# Designing a nanobody against a chlorophyte glutaredoxin domain

The surface covered by the nanobody was a patchwork of helix, loop and strand, with nonpolar side chains and exposed backbone lying among charged residues. It belonged to a glutaredoxin domain-containing protein from core chlorophytes. All structures and changes in binding described here were computed by a model, and none was measured.

Target sequence: MAFLAQRPVASMMRNASYLRPSAERRSSVQIRASAQTFVEDNIKNNKVVVFSKSHCPYCSKAKAALGGIIPKEKFAVFEIENNPECSAIQDVLMGMTGARSVPRVFIDGKFIGGGDDTARMAQNGELKKLLTEAGVL

Starting nanobody: QVQLQESGGGLVQAGGSLRLSCAASGSISDYYVMTWYRQAPGKQREWVATMIFTGKINYASSVEGRFTLSRDNAKNTVYLQMNSLKPEDTAVYYCNLFQDIEHYWGQGTQVTVSS

Folding the sequences together gives this model.
Amino acid sequence: MAFLAQRPVASMMRNASYLRPSAERRSSVQIRASAQTFVEDNIKNNKVVVFSKSHCPYCSKAKAALGGIIPKEKFAVFEIENNPECSAIQDVLMGMTGARSVPRVFIDGKFIGGGDDTARMAQNGELKKLLTEAGVL
Amino acid sequence: QVQLQESGGGLVQAGGSLRLSCAASGSISDYYVMTWYRQAPGKQREWVATMIFTGKINYASSVEGRFTLSRDNAKNTVYLQMNSLKPEDTAVYYCNLFQDIEHYWGQGTQVTVSS
């Protein structure tokens, strides 16, 4: 029951039903806000971002396509499969890109596609153009 | 800035068809994401279909095979062709443009499917 905040003001719709034995309780709004911030801040703070899962072949494809043009330290890879907020992160990516699938590749704040899209753009020269325009090359 | 205007909603009998339009104006990125959402009274907003700048399209399972997303030659208007409409498709349909980490929303267009 995910609810994406579509306005500046967050909406609280329910009591937290997944209370933990710890001293702290979290709501689904807090989890989505945390995932939203994680995704947005990393896209803003890094010129090239790949949201990825370590064992995903399409994620490897995207990373290989980028690595053929720029060194690894020039792109940020976020492996999300072990992140406690993995599902919420994928929900945020769904709202931005129209799919929960990984990889989701962003260059200079622009969503450029998944693994196949990234590889095709590397092959036809468009990926190099984008990286140059972003000031990474 | 960017403005979105939906049109094409209306009242239609079950089994009928409608074509919704989303016209975008202003500074449109070459790397846009255009999404249709819908919201029935008392329900949360539901994702319907998304087209990205490459022309790649994804549909919600509830509409796949019945709805078709397409784009005008001018590339500033996206269409949602809705066939085999059902009463459960009754909702306000919203167009969303995502570009440069910003979401832009239209005002919505009402679709009502009568039995």

Residues were numbered sequentially along each chain, without an antibody numbering scheme. Each mutant was built from, and compared with, the best design so far, called the reference.

## S29→G and H103→E

In the starting nanobody, S29 of CDR1 grazed target K110, and H103 of CDR3 lightly touched target G95 and M96. Replacing them with glycine and glutamate was strongly disfavored by the calculation. No reliable pose emerged. A negative charge beside an uncharged patch may have been costly, but so may a more flexible CDR1.

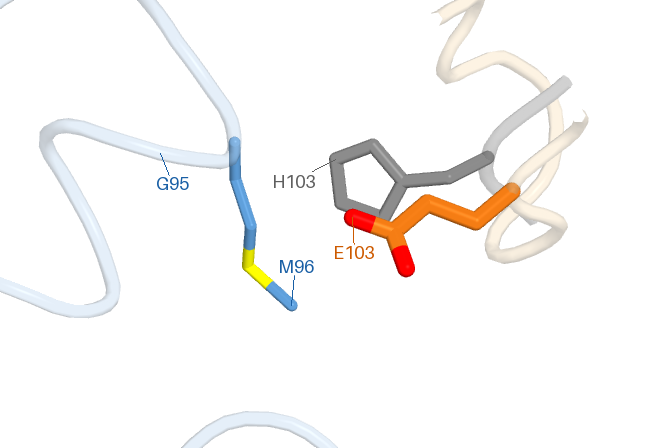
H103→E near target G95 and M96, with the old side chain gray, the new one orange and target residues blue. In every panel, a dashed line is a polar contact in that particular model; only those that persist from model to model count as bonds in the text.

## Y31→F and T54→S

Y31 of CDR1 lay against target K110, I112 and L130, while T54 of CDR2 made no lasting contact. The mutant with phenylalanine and serine ranked better and became the reference. The pose shifted, although F31 kept the same partners and S54 remained free. Losing the tyrosine hydroxyl plausibly suited this largely nonpolar site, but neither replacement was tested alone.

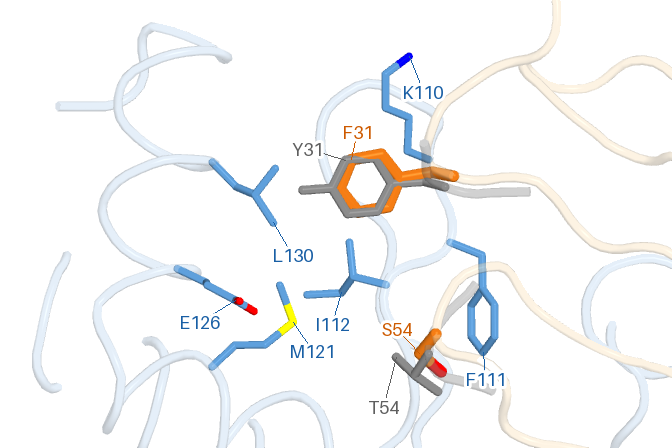
Y31→F and T54→S, with target K110, F111, I112, M121 and L130.

## N58→I and H103→E

N58 of CDR2 formed a hydrogen bond to the backbone of target G98, and H103 brushed target G95 and M96. With isoleucine and glutamate in their places, the nanobody was far less likely to bind, by the model, which found no dependable pose. An isoleucine side chain cannot make that hydrogen bond, although the glutamate was again a suspect.

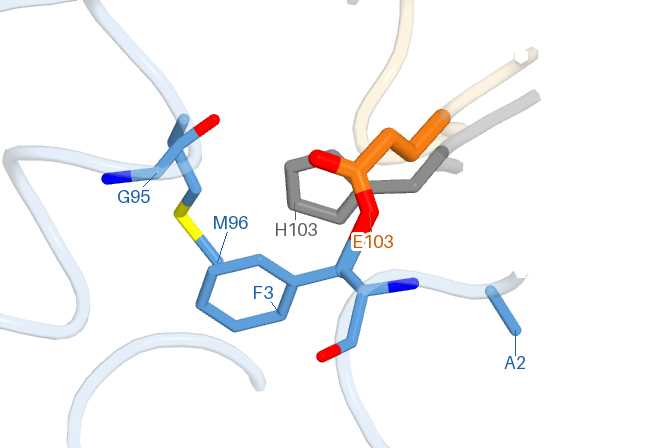
H103→E, with target G95 and M96.

## N58→F and F98→R

This mutant exchanged N58, the partner of target G98, for phenylalanine, and CDR3's F98, which rested on target M96, for arginine. The pair was predicted to destabilize the complex severely, and the pose became uncertain. Either the lost hydrogen bond or a charge against methionine could have been responsible.

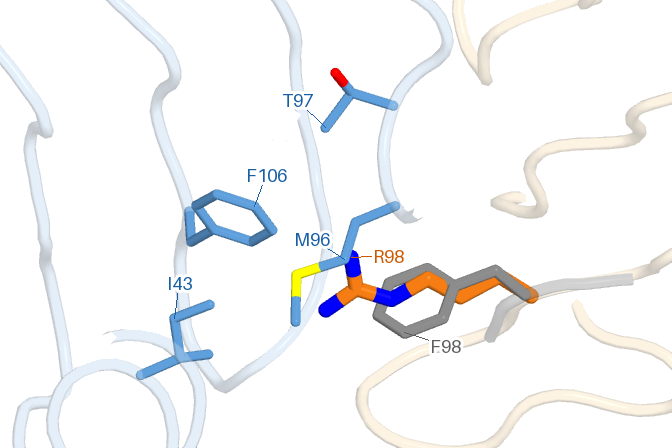
F98→R laid onto the earlier design's pose, with target I43, M96, T97 and F106.

## F31→V and N58→F

Valine replaced the F31 ring that covered target K110, I112 and L130, and phenylalanine again replaced N58 beside target G98. The mutant ranked far worse and could not be placed with confidence. Valine may have been too short to span the site, but its effect could not be separated from the change at 58.

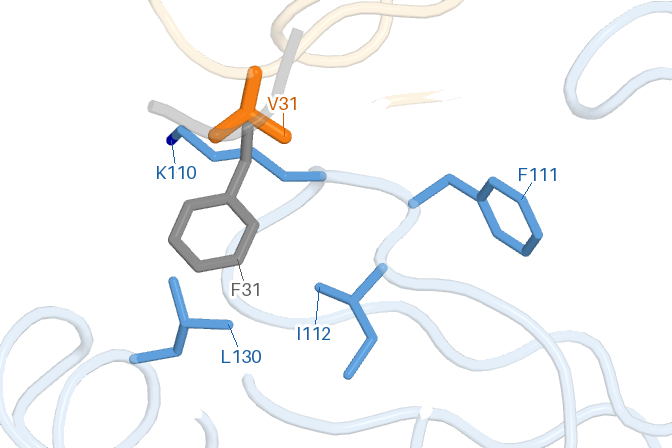
F31→V, with target K110, F111, I112 and L130.

## H103→Q

H103, at the edge of target G95 and M96, was changed alone to glutamine. This was expected to hurt binding greatly. Q103 only grazed target Q36, and a new hydrogen bond from nanobody Y37 to the backbone of target G95 did not compensate. Since glutamine is neutral, the result suggested that losing the flat ring was costly even without adding a charge.

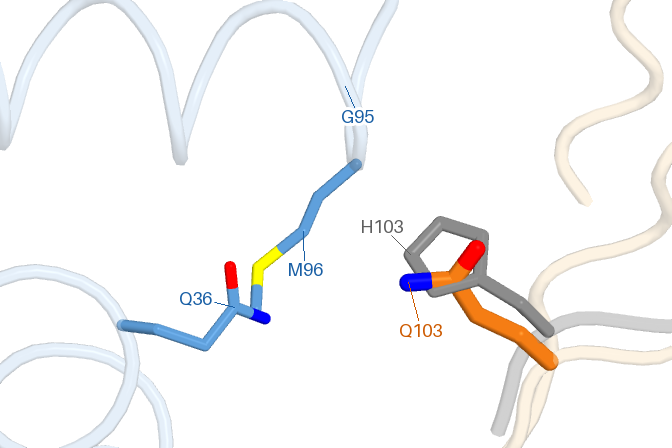
H103→Q, with target Q36, G95 and M96.

## N58→Y and F98→N

Tyrosine took the place of N58, which bonded to target G98, and asparagine that of F98, which lay on target M96. The calculation heavily disfavored the combination and gave no convincing pose. Tyrosine can form hydrogen bonds, but probably reached too far to mimic asparagine, while the small, polar N98 offered methionine little to pack against.

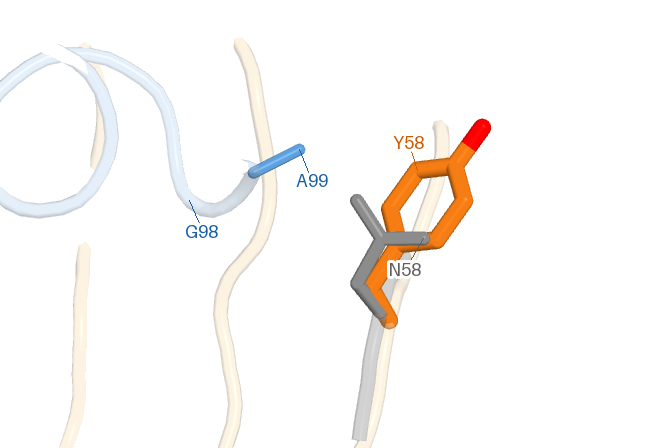
N58→Y laid onto the earlier design's pose, with target G98 and A99.

## E102→Q

E102 of CDR3, which had no persistent target contact, became glutamine. The replacement was expected to help binding and was carried into the reference. Q102 made no steady contact either, so the contacts did not explain the gain. Removing a negative charge may have acted indirectly.

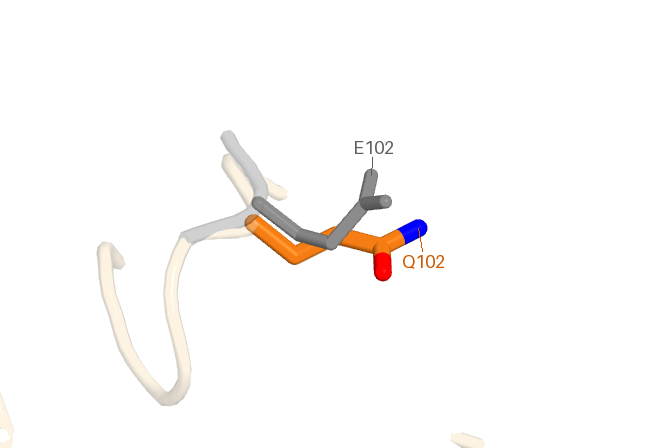
E102→Q, with no target residue close enough to be drawn.

## F31→W and I101→Q

In this reference, F31 touched target K110, I112, M121 and L130, while I101 of CDR3 packed against target E40, I43, K44 and G109. Substituting tryptophan and glutamine made binding much less likely, by the model, and left the pose unresolved. The larger ring may have crowded its site, or glutamine may have matched target I43 poorly.

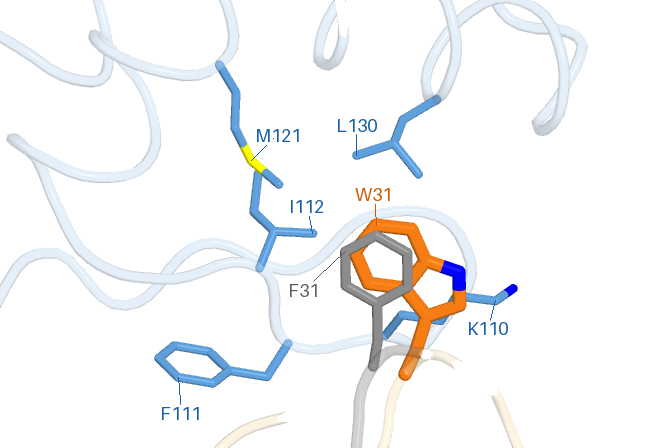
F31→W, with target K110, I112, M121 and L130.

## N58→P

Proline alone replaced N58, the residue hydrogen-bonded to target G98. The mutant ranked far below the reference, with no trustworthy pose. Every replacement tried here had accompanied a large predicted loss, consistent with a role for the asparagine's hydrogen bond. Proline, however, might also have distorted the nanobody backbone.

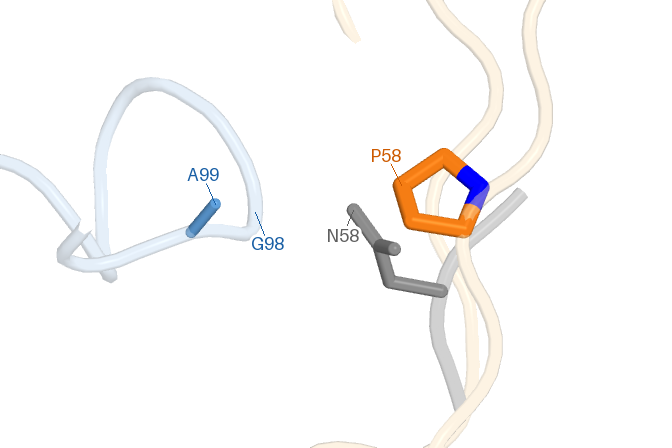
N58→P, with target G98 and A99.

## T50→V and I101→N

T50 of CDR2, which sat against target G98, became valine, and I101, beside target E40, I43, K44 and G109, became asparagine. Together they were predicted to destabilize the complex greatly, and no firm pose was found. Valine kept threonine's shape, making the polar residue at 101 a plausible cause, though the lost hydroxyl at 50 could also have mattered.

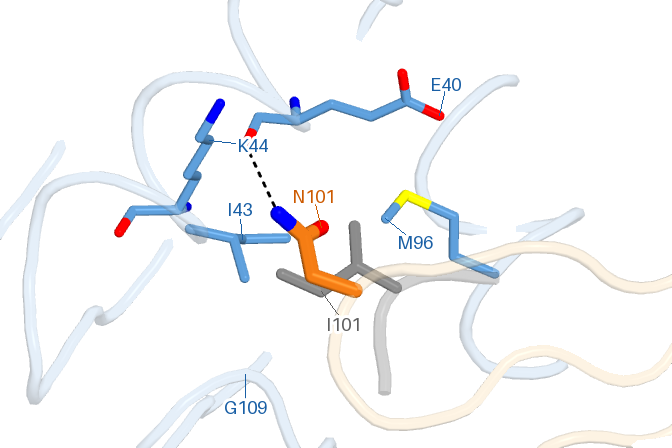
I101→N, with target E40, I43, K44 and G109.

## F53→G and F98→Y

F53 of CDR2 leaned on target I112, and F98 on target M96. Changing them to glycine and tyrosine was strongly disfavored by the calculation. The pose moved, and G53 had no stable contact, while Y98 still met target M96. Lost packing and added flexibility at 53 offered one explanation, and the extra hydroxyl at 98 another.

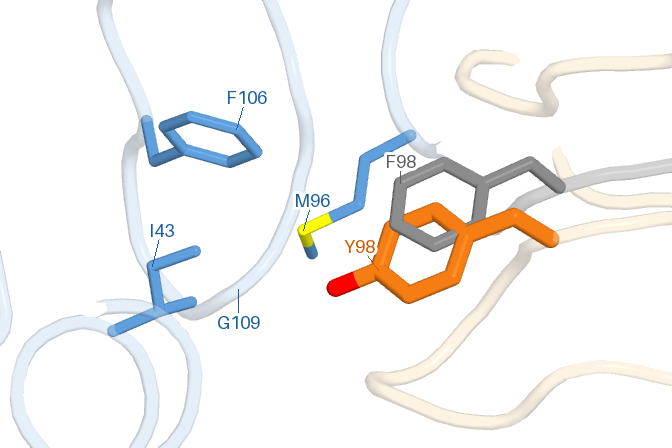
F98→Y, with target I43, M96, F106 and G109.

## F53→P and H103→F

Here proline replaced F53, the neighbor of target I112, and phenylalanine replaced H103, which skimmed target G95 and M96. The pair was favored by the calculation, giving a new reference. In a shifted pose, P53 packed against target F111, F103 settled onto target G95 and M96, and nanobody S54 gained a hydrogen bond to target D117. Proline may have stiffened CDR2 while phenylalanine supplied a more hydrophobic ring, but their contributions were not separated.

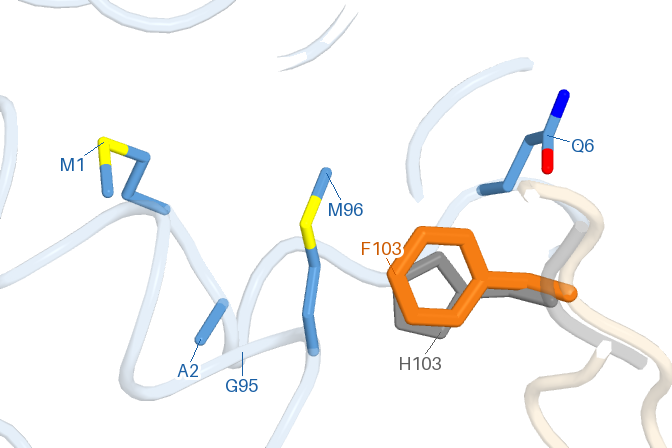
H103→F, with target G95 and M96.

## F98→P and F103→G

F98 and F103 both rested on target M96, with F103 also covering target G95. Their replacement by proline and glycine was expected to hurt binding severely. The model found no credible pose, probably because both rings had left the methionine and the CDR3 backbone had been disturbed.

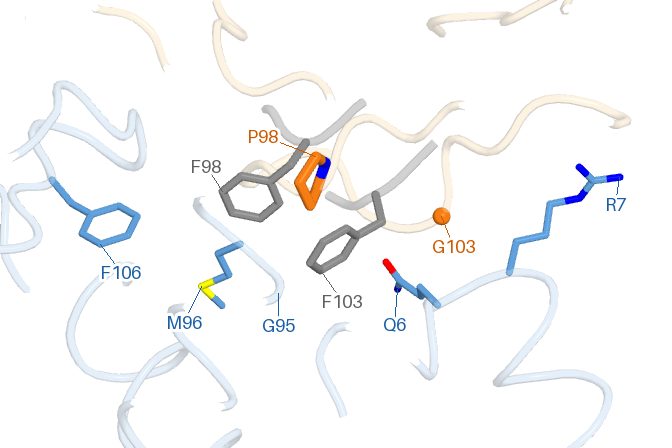
F103→G and F98→P laid onto the earlier design's pose, with target G95, M96 and F106.

## S54→D and F103→I

S54, hydrogen-bonded to target D117, became aspartate, and F103, on target G95 and M96, became isoleucine. This mutant ranked much worse and lacked a well-defined pose. The two aspartates may have repelled each other, and branched isoleucine may have fitted less well than a flat ring.

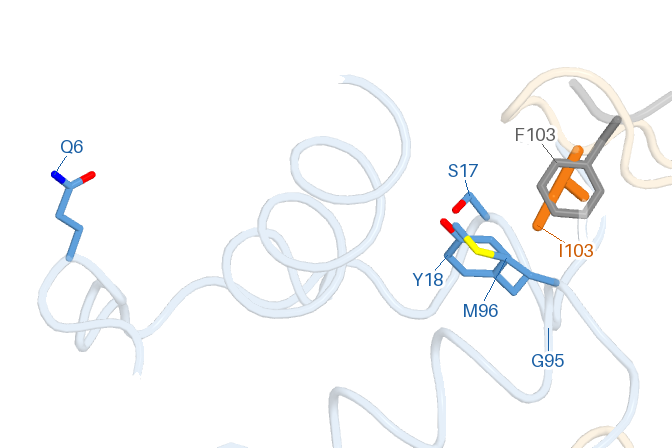
F103→I, with target G95 and M96.

## The resulting design

The best design carried Y31→F, F53→P, T54→S, E102→Q and H103→F. It ranked far better than the starting nanobody, and its interface was predicted with confidence.

Final nanobody: QVQLQESGGGLVQAGGSLRLSCAASGSISDFYVMTWYRQAPGKQREWVATMIPSGKINYASSVEGRFTLSRDNAKNTVYLQMNSLKPEDTAVYYCNLFQDIQFYWGQGTQVTVSS

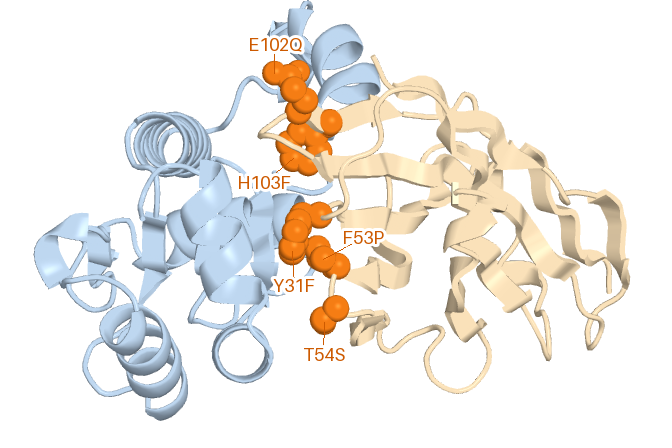
The final complex, with the target pale blue, the nanobody pale orange and side chains that differ from the start as orange spheres.

## What the target wants from a binder

The predictions favored a largely nonpolar binding face. Nanobody F31 covered target K110, I112, M121 and L130, F98 and F103 shared target M96, and I101 lay against target I43 and its neighbors. Nanobody V33, I52 and the rigid P53 gathered around target F111. The unchanged W47 and T50 met target M94 and G98, respectively.

Polar contacts came from a small hydroxyl side chain, nanobody S54, facing target D117, and from an acidic one, D100, whose salt bridge to target K110 was never varied. The calculation preferred glutamine to glutamate at nanobody position 102. It also supported keeping N58, although that residue's hydrogen bond was not among the final design's contacts.

On the nanobody, the predictions argued against replacing the rings at 98 and 103 with polar, charged or small residues. They also disfavored mutants with a much smaller or larger residue at 31, a polar one at 101, glycine at 53 or aspartate at 54. Most of these warnings came from paired replacements, so they applied more firmly to the combinations than to any single position.